The target was the type II secretion system protein GspE N-terminal domain-containing protein, from bacteria.

Target sequence: MTIRRILKSQLGELLIEQGLVDQSQLDNALKIQKEKGGLIGEILVELGYAKEEDIAQALTAQYGFPYLPLSNYEINPDIISIVPARVARQYMFVPIDKIGNNLTIVMSNPLNVQAIEDVELLSGCNVQTFVSTSSDIKRVIEKYYKDKD

Starting binder sequence: MSKEEAIKEIKEILETLYNYLQAFPRILEKMMKQNGGNPKDLIQVIKDPKKVEEYYARQIIEILEELEKEQ

Predicted complex (target, then binder):
């Protein structure tokens, strides 16, 4: 089991602390999330309150998650097969490598501890998390899981 | 925090750091192999190992400082 620090805040609180959004903007995004669902970071980007690159940089700066741009990263099909397409889409992540019992994933919101625990249970691996933007992760999911429901 | 708890937390931090540092060379090699890599992306990723090391070193120092205050 990898070390799990007690995370101080959810993504919204992190963004306020970094000065990327204010409380009013977060409240509006949370209302939309409650009514329509979705990921709070994506809603903030859709509303124009934050840029996805700034969200990724905040996570990297505050919590030490390394950043990985995915535009030219090739993933071994054996690694892709560890995670069903539905799970990758649900949690917005992709597996990229495995060394022994350590699975490396790239995720848009690594503060989602439950998602990380679910992936550990599903894969039987310890999970190491890098961060990337939702746009890059969606593009990679479409590339490697296309033609799958 | 007890001394035993601090030792356990520090071991977990070092294991996490070790696992990250094992992953970085493989990632950088793949990025360099693919079209020589985008220089901007490579510069960003090459800086990650130092950032990760500095973050986890700070966590360890904080634990040790907490123990020192209890003396």
């Amino acid at each position: 089991m990898t070390i799990r620090r007690i995370l101080k805040s959810q993504l919204g609180e992190l963004l306020i602390e970094q000065g990327l959004v204010d409380q009013s903007q977060l409240d509006n995004a949370l209302k939309i999330q409650k009514e329509k669902g979705g990921l709070i970071g994506e809603i903030l980007v859709e509303l124009g309150y934050a840029k996805e690159e700034d969200i990724a940089q905040a996570l990297t700066a505050q919590y030490g998650f390394p950043y990985l741009p995915l535009s030219n990263y090739e993933i071994n099909p054996d690694i892709i097969s560890i995670v069903p397409a539905r799970v990758a889409r649900q949690y917005m992540f992709v597996p990229i490598d495995k060394i022994g019992n350590n699975l490396t994933i790239v995720m848009s919101n690594p503060l989602n501890v439950q998602a990380i625990e679910d992936v550990e249970l599903l894969s039987g691996c310890n999970v190491q998390t890098f961060v990337s933007t939702s746009s890059d992760i969606k593009r990679v999911i479409e590339k490697y899981y296309k033609d799958k429901d | 925090m007890s001394k035993e708890e601090a030792i356990k937390e520090i071991k977990e931090i070092l294991e996490t750091l070790y696992n990250y540092l094992q992953a970085f060379p493989r990632i950088l090699e793949k990025m360099m192999k693919q079209n020589g890599g985008n220089p901007k992306d490579l510069i960003q990723v090459i800086k990650d190992p130092k950032k990760v090391e500095e973050y986890y070193a700070r966590q360890i120092i904080e634990i040790l400082e907490e123990l020192e205050k209890e003396q």

All structures and binding effects described here were predicted by computation, and none was measured in the laboratory.

In the first round, Y20→N, in the binder's first helix, made the binder's predicted grip on the target far weaker. The tyrosine had lain against target P66, Q128 and F130 and hydrogen-bonded to the backbone of T129. With asparagine, no reliable binding arrangement emerged. A short polar side chain probably could not replace a ring that both covered a nonpolar surface and reached the target backbone. The starting design remained the baseline, the best design so far.

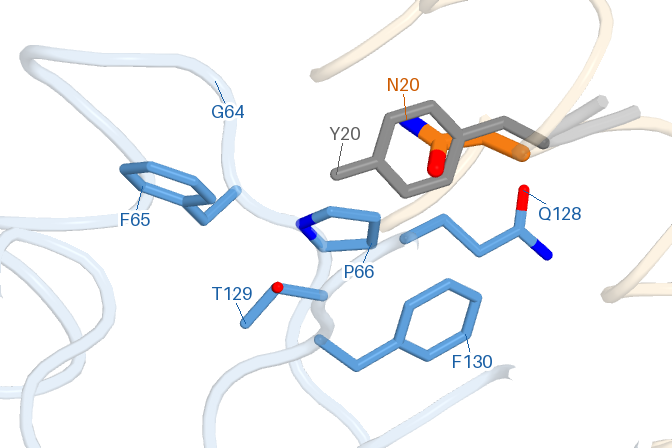
Y20→N near target P66, Q128, T129 and F130, with the old side chain gray, the new one orange and target residues blue. Each close-up shows one of several predicted models, with close polar atoms joined by dashes; the text follows the consensus of the predictions, so the two can differ.

The next round examined D48→S/Y55→L, both in the second helix, and the prediction was reduced binding. Serine still met target P66 but lacked the aspartate's hydrogen bond to the Y67 backbone. Leucine only grazed target Y63 and G64, where the tyrosine had rested. Either loss could have been responsible, and the pair was discarded.

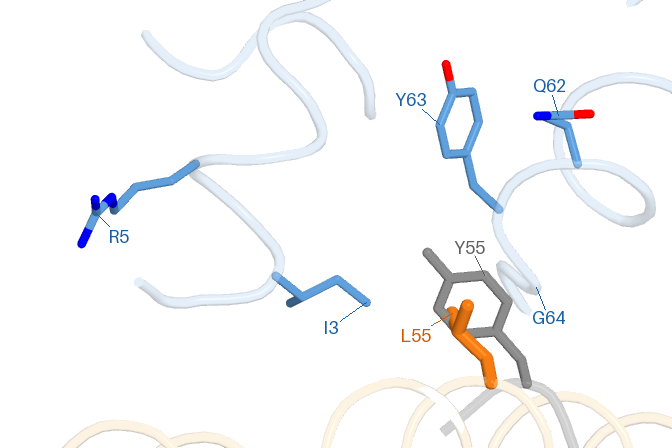
Y55→L near target Y63 and G64.

According to the structural model, I27→W sharply decreased binding. The isoleucine, in the first helix, sat among target L68, Y73, I96 and F130, and the variant could not be placed on the target with confidence. Tryptophan was presumably too bulky for this hydrophobic pocket, and it was not kept.

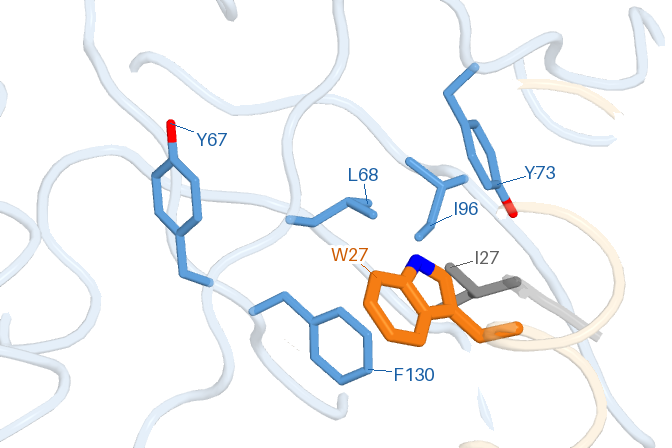
I27→W among target L68, Y73, I96 and F130.

With E12→S, the predicted association seemed to hold. The glutamate, early in the first helix, had leaned on target I3, whereas serine merely brushed M1, T2 and I3. This contact with the target's N-terminus apparently contributed little. The baseline was unchanged.

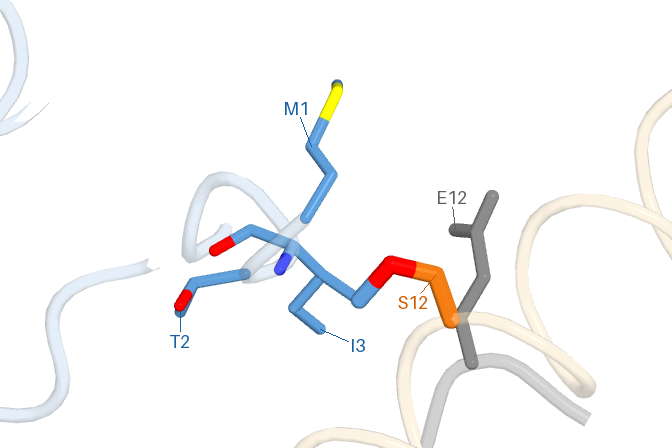
E12→S beside target M1, T2 and I3.

Between the baseline and the K51→I variant, the better predicted binder was the variant. The lysine, in the second helix, had made no lasting contact, but isoleucine settled against target T60 and G64. A branched nonpolar side chain plausibly covered the threonine methyl group and the exposed glycine backbone better than a flexible, charged one. A hydrogen bond also appeared between binder D41 and target N72. K51→I was carried forward into the new baseline.

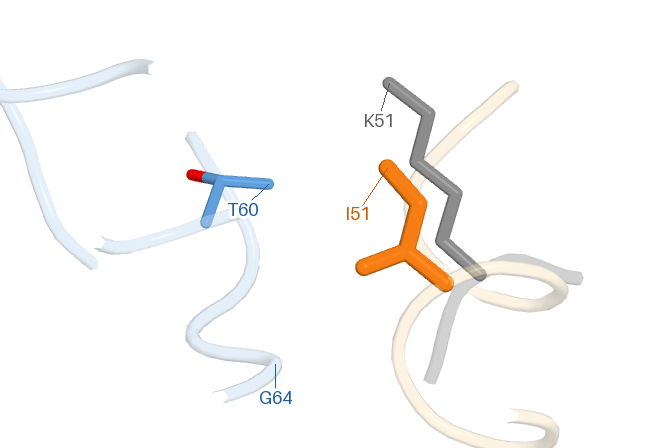
K51→I beside target T60 and G64.

Put simply, N19→L/Y20→N made the modelled binder stick much less tightly. Binder N19 had contacted target N102 and formed a backbone hydrogen bond with Q128, while leucine scarcely reached either. N20 hydrogen-bonded to target Q128 but gave up the tyrosine's packing and its bond to T129. Binder I27 also lost target L68, and I51 lost G64. Given the first round, Y20→N was the likely main cause. Neither replacement was retained.

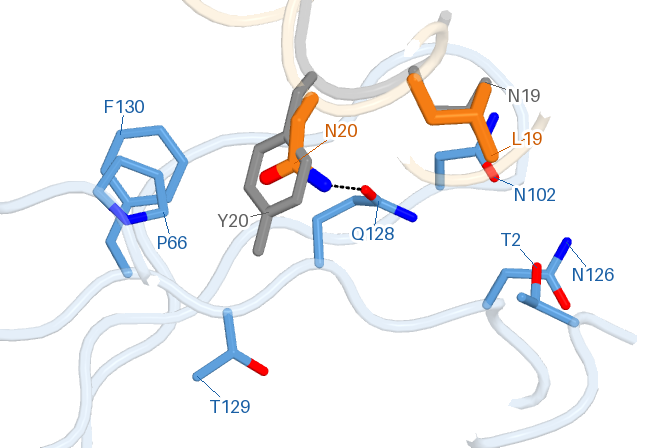
N19→L/Y20→N near target P66, N102, Q128, T129 and F130.

For F24→L/I27→V, two neighbors on the first helix, the computed result was a large reduction in binding. Leucine kept the phenylalanine's partners, target P66 and F130. Valine kept target L68 and F130 but no longer reached Y73 or I96, and contacts shifted around binder N19, Y20 and Y55. Shrinking both side chains together may have left the center of the interface underfilled. The baseline stood.

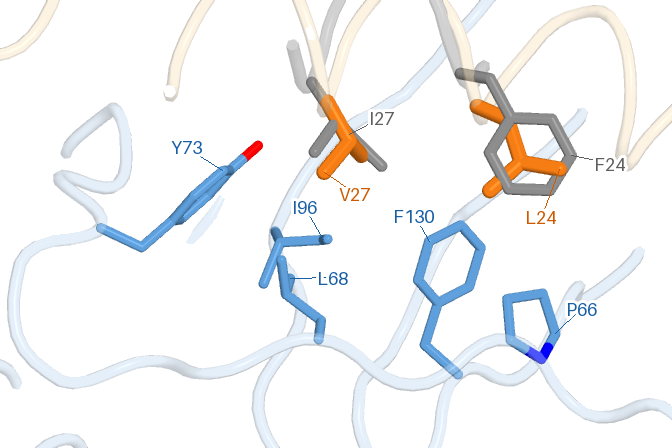
F24→L/I27→V near target P66, L68, Y73, I96 and F130.

The model indicated that L28→K left binding essentially unaffected. Neither side chain at this first-helix position engaged the target steadily, which probably explained why a charge was tolerated. Binder M31 gained contact with target P69, and the bond from binder D41 to target N72 disappeared without evident cost. The replacement was not adopted.

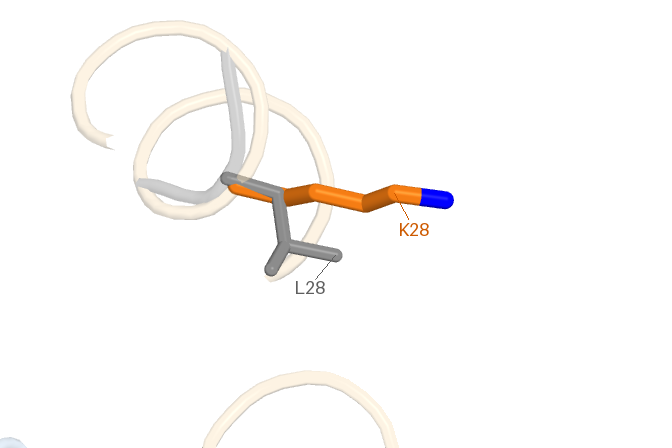
L28→K, with no target residue close enough to be drawn.

With I27→R, the modelled association appeared to deteriorate severely. As with tryptophan, no dependable complex was obtained. Arginine would have brought both extra length and a charge into the pocket lined by target L68, Y73, I96 and F130, suggesting that this site needed something compact and nonpolar. The baseline kept its isoleucine.

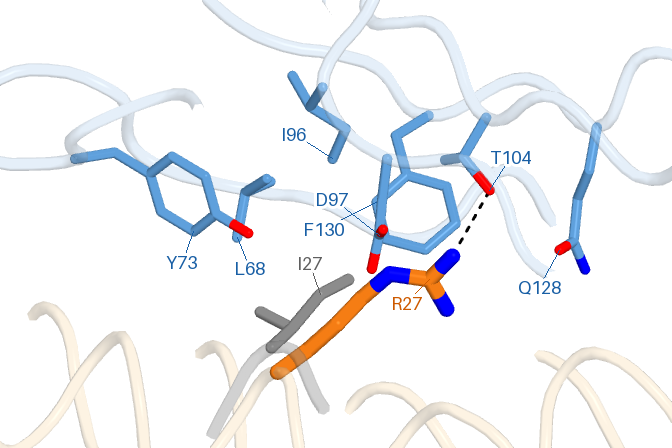
I27→R near target L68, Y73, I96, D97 and F130.

When E9→D/Y55→M was compared with the baseline, the baseline was predicted to bind better and was retained. Binder E9 had no steady partner, and aspartate only skimmed target T2. Methionine preserved the tyrosine's contacts with target Y63 and G64, so the contacts offered little explanation. Both variants lacking Y55 had fared worse, hinting that its flat ring suited this patch, although each carried a second replacement.

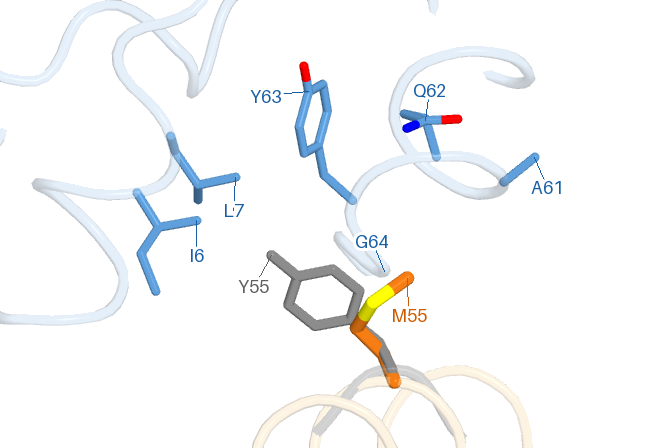
Y55→M near target Q62, Y63 and G64.

On its own, N19→L was expected to leave the binder sticking about as tightly as before. Leucine stayed against target N102. The backbone hydrogen bond to target Q128 was lost, but binder T16 formed one instead, perhaps compensating, while I51 slipped off target G64. This supported Y20→N as the source of the earlier pair's decline. The baseline did not change.

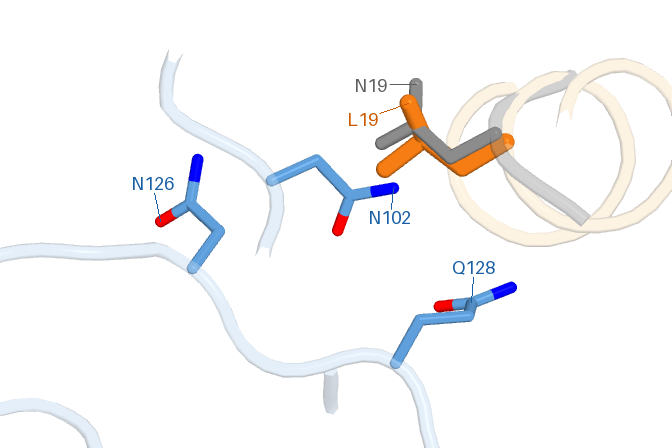
N19→L near target N102 and Q128.

The following round tested F24→L/A57→G, and binding was predicted to fall. Leucine met target F130 but no longer P66, both of which the phenylalanine had covered. Binder position 57 had no steady target contact before or after, though glycine could have destabilized the second helix. F24→L had now appeared in two weaker variants, which pointed to a preference for the ring without proving it. The pair was set aside.

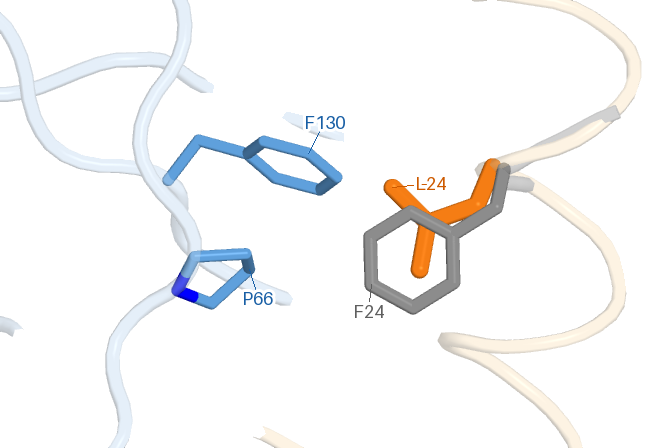
F24→L beside target P66 and F130.

In the structural model, Q22→E had no appreciable effect on binding. The glutamine, in the first helix, had hardly touched target I99, and glutamate lay more fully against it, while binder I51 lost target G64. The added charge found no salt-bridge partner on the target, and the replacement was not carried forward.

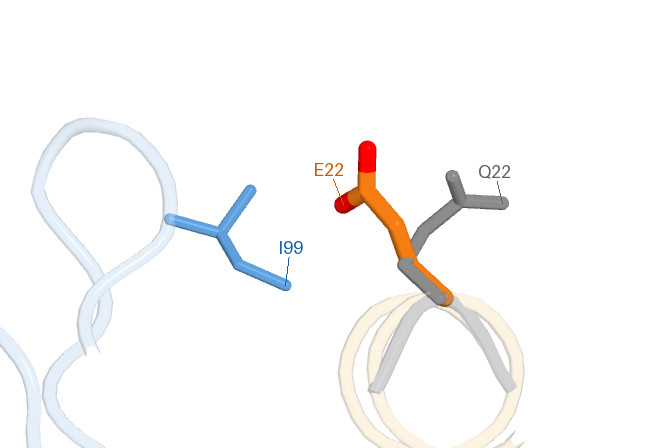
Q22→E beside target I99.

With N19→L/I63→V, the computed association seemed steady. Leucine again kept target N102 and lost the backbone bond to Q128. Binder position 63, in the second helix, stayed clear of the target with either side chain. Contacts from binder I27 to target L68 and from I51 to G64 lapsed without apparent penalty. The baseline remained in place.

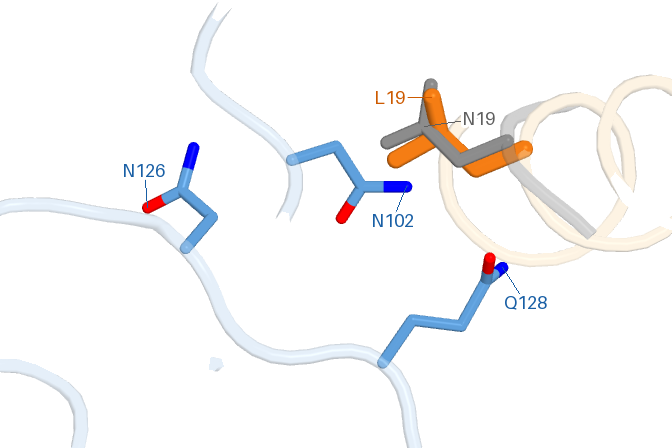
N19→L near target N102, N126 and Q128.

Of the baseline and the R26→K/Q44→W variant, the prediction favored the baseline. Lysine preserved the arginine's salt bridge to target D97 and its contact with I99, and tryptophan lay against target Y67 as glutamine had. Only the bond from binder D41 to target N72, dispensable earlier, was lost. The contacts therefore did not explain the decline, and both replacements were dropped.

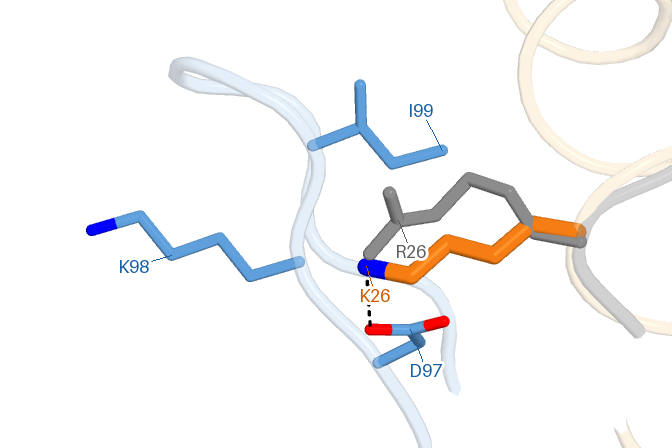
R26→K near target D97, K98 and I99.

In short, E9→R/Y20→L loosened the binder's predicted hold. Arginine made only glancing contact with target I6, where the glutamate had had no steady partner. Leucine retained target P66 and F130 but lost Q128 and, lacking a hydroxyl, the hydrogen bond to the T129 backbone. The drop was smaller than with Y20→N, consistent with nonpolar packing supplying part of the tyrosine's contribution, although E9→R complicated the comparison. The baseline was kept.

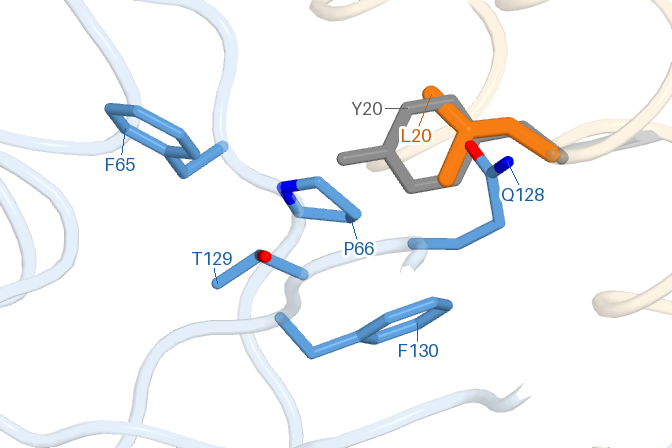
Y20→L near target P66, Q128, T129 and F130.

Another round paired Q44→E/D48→S, and the predicted effect was weaker binding. Glutamate kept the glutamine's contact with target Y67. Serine held on to target P66 and this time also the hydrogen bond to the Y67 backbone, but lost the aspartate's packing against Y67. Both variants containing D48→S had declined, so serine may have been too small here, though it was never tested alone. Neither replacement was kept.

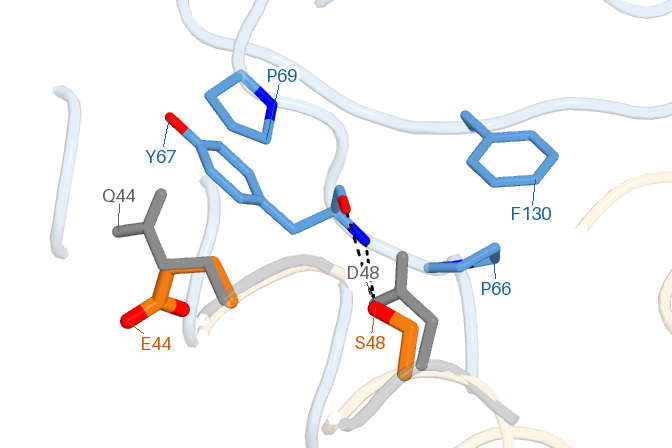
Q44→E/D48→S near target P66, Y67 and P69.

According to the model, I27→V/K30→N increased binding. Valine gave up target I96 but kept L68, Y73 and F130. Asparagine, one helical turn along, preserved the lysine's contact with target Y73 and its hydrogen bond to the E74 backbone. Binder Y20 gained packing on target T129, and binder Q34 on N72. The shorter side chains may have let the helix seat more closely, but neither could be credited alone. Valine was evidently acceptable with F24 intact and N30 alongside. Both replacements entered the baseline.

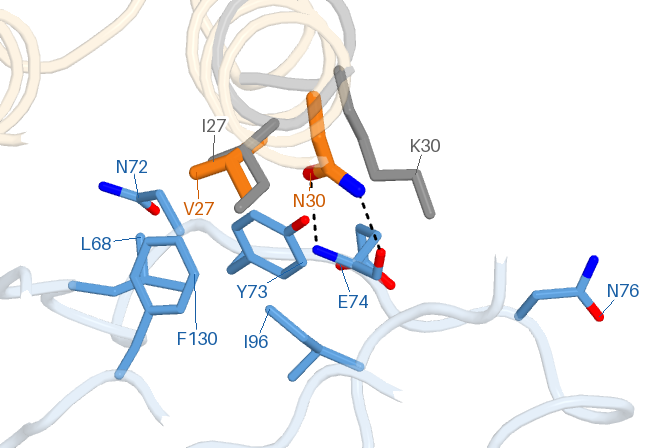
I27→V/K30→N near target L68, Y73, E74, I96 and F130.

The best design overall thus carried I27→V/K30→N/K51→I. It was predicted to bind better than the starting design, with a confidently modelled interface.

Final binder sequence: MSKEEAIKEIKEILETLYNYLQAFPRVLENMMKQNGGNPKDLIQVIKDPKIVEEYYARQIIEILEELEKEQ

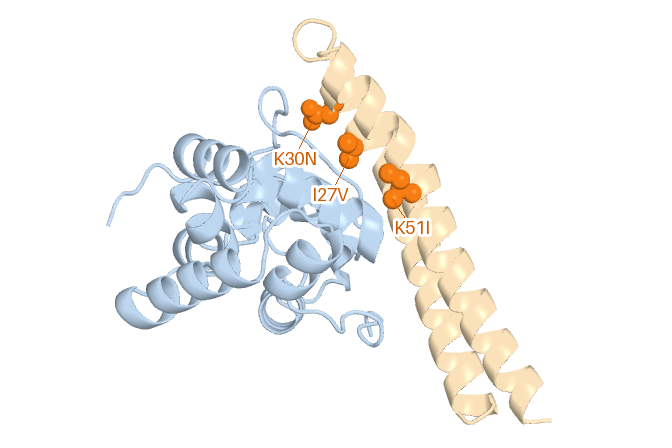
The final complex, with the target pale blue, the binder pale orange and the side chains that differ from the start as orange spheres.

Taken together, the predictions favored a binder that covered the target's hydrophobic surface at P66, L68, Y73 and F130 with closely fitted side chains. Binder position 20 did best as tyrosine, combining ring packing with a hydrogen bond to the target T129 backbone. Position 24 appeared to prefer phenylalanine, and position 27 a compact aliphatic residue, either isoleucine or valine paired with N30. At position 51, isoleucine against target T60 and G64 was preferable to lysine. Evidence from paired replacements also supported keeping binder D48 against target Y67, Y55 against Y63 and G64, and, more tentatively, Q44 beside Y67 and R26 opposite D97. Binder positions 12, 19, 22, 28 and 63 tolerated the replacements tried. The predictions weighed most heavily against a small polar residue at position 20, a bulky or charged residue at 27, and shrinking 24 and 27 together.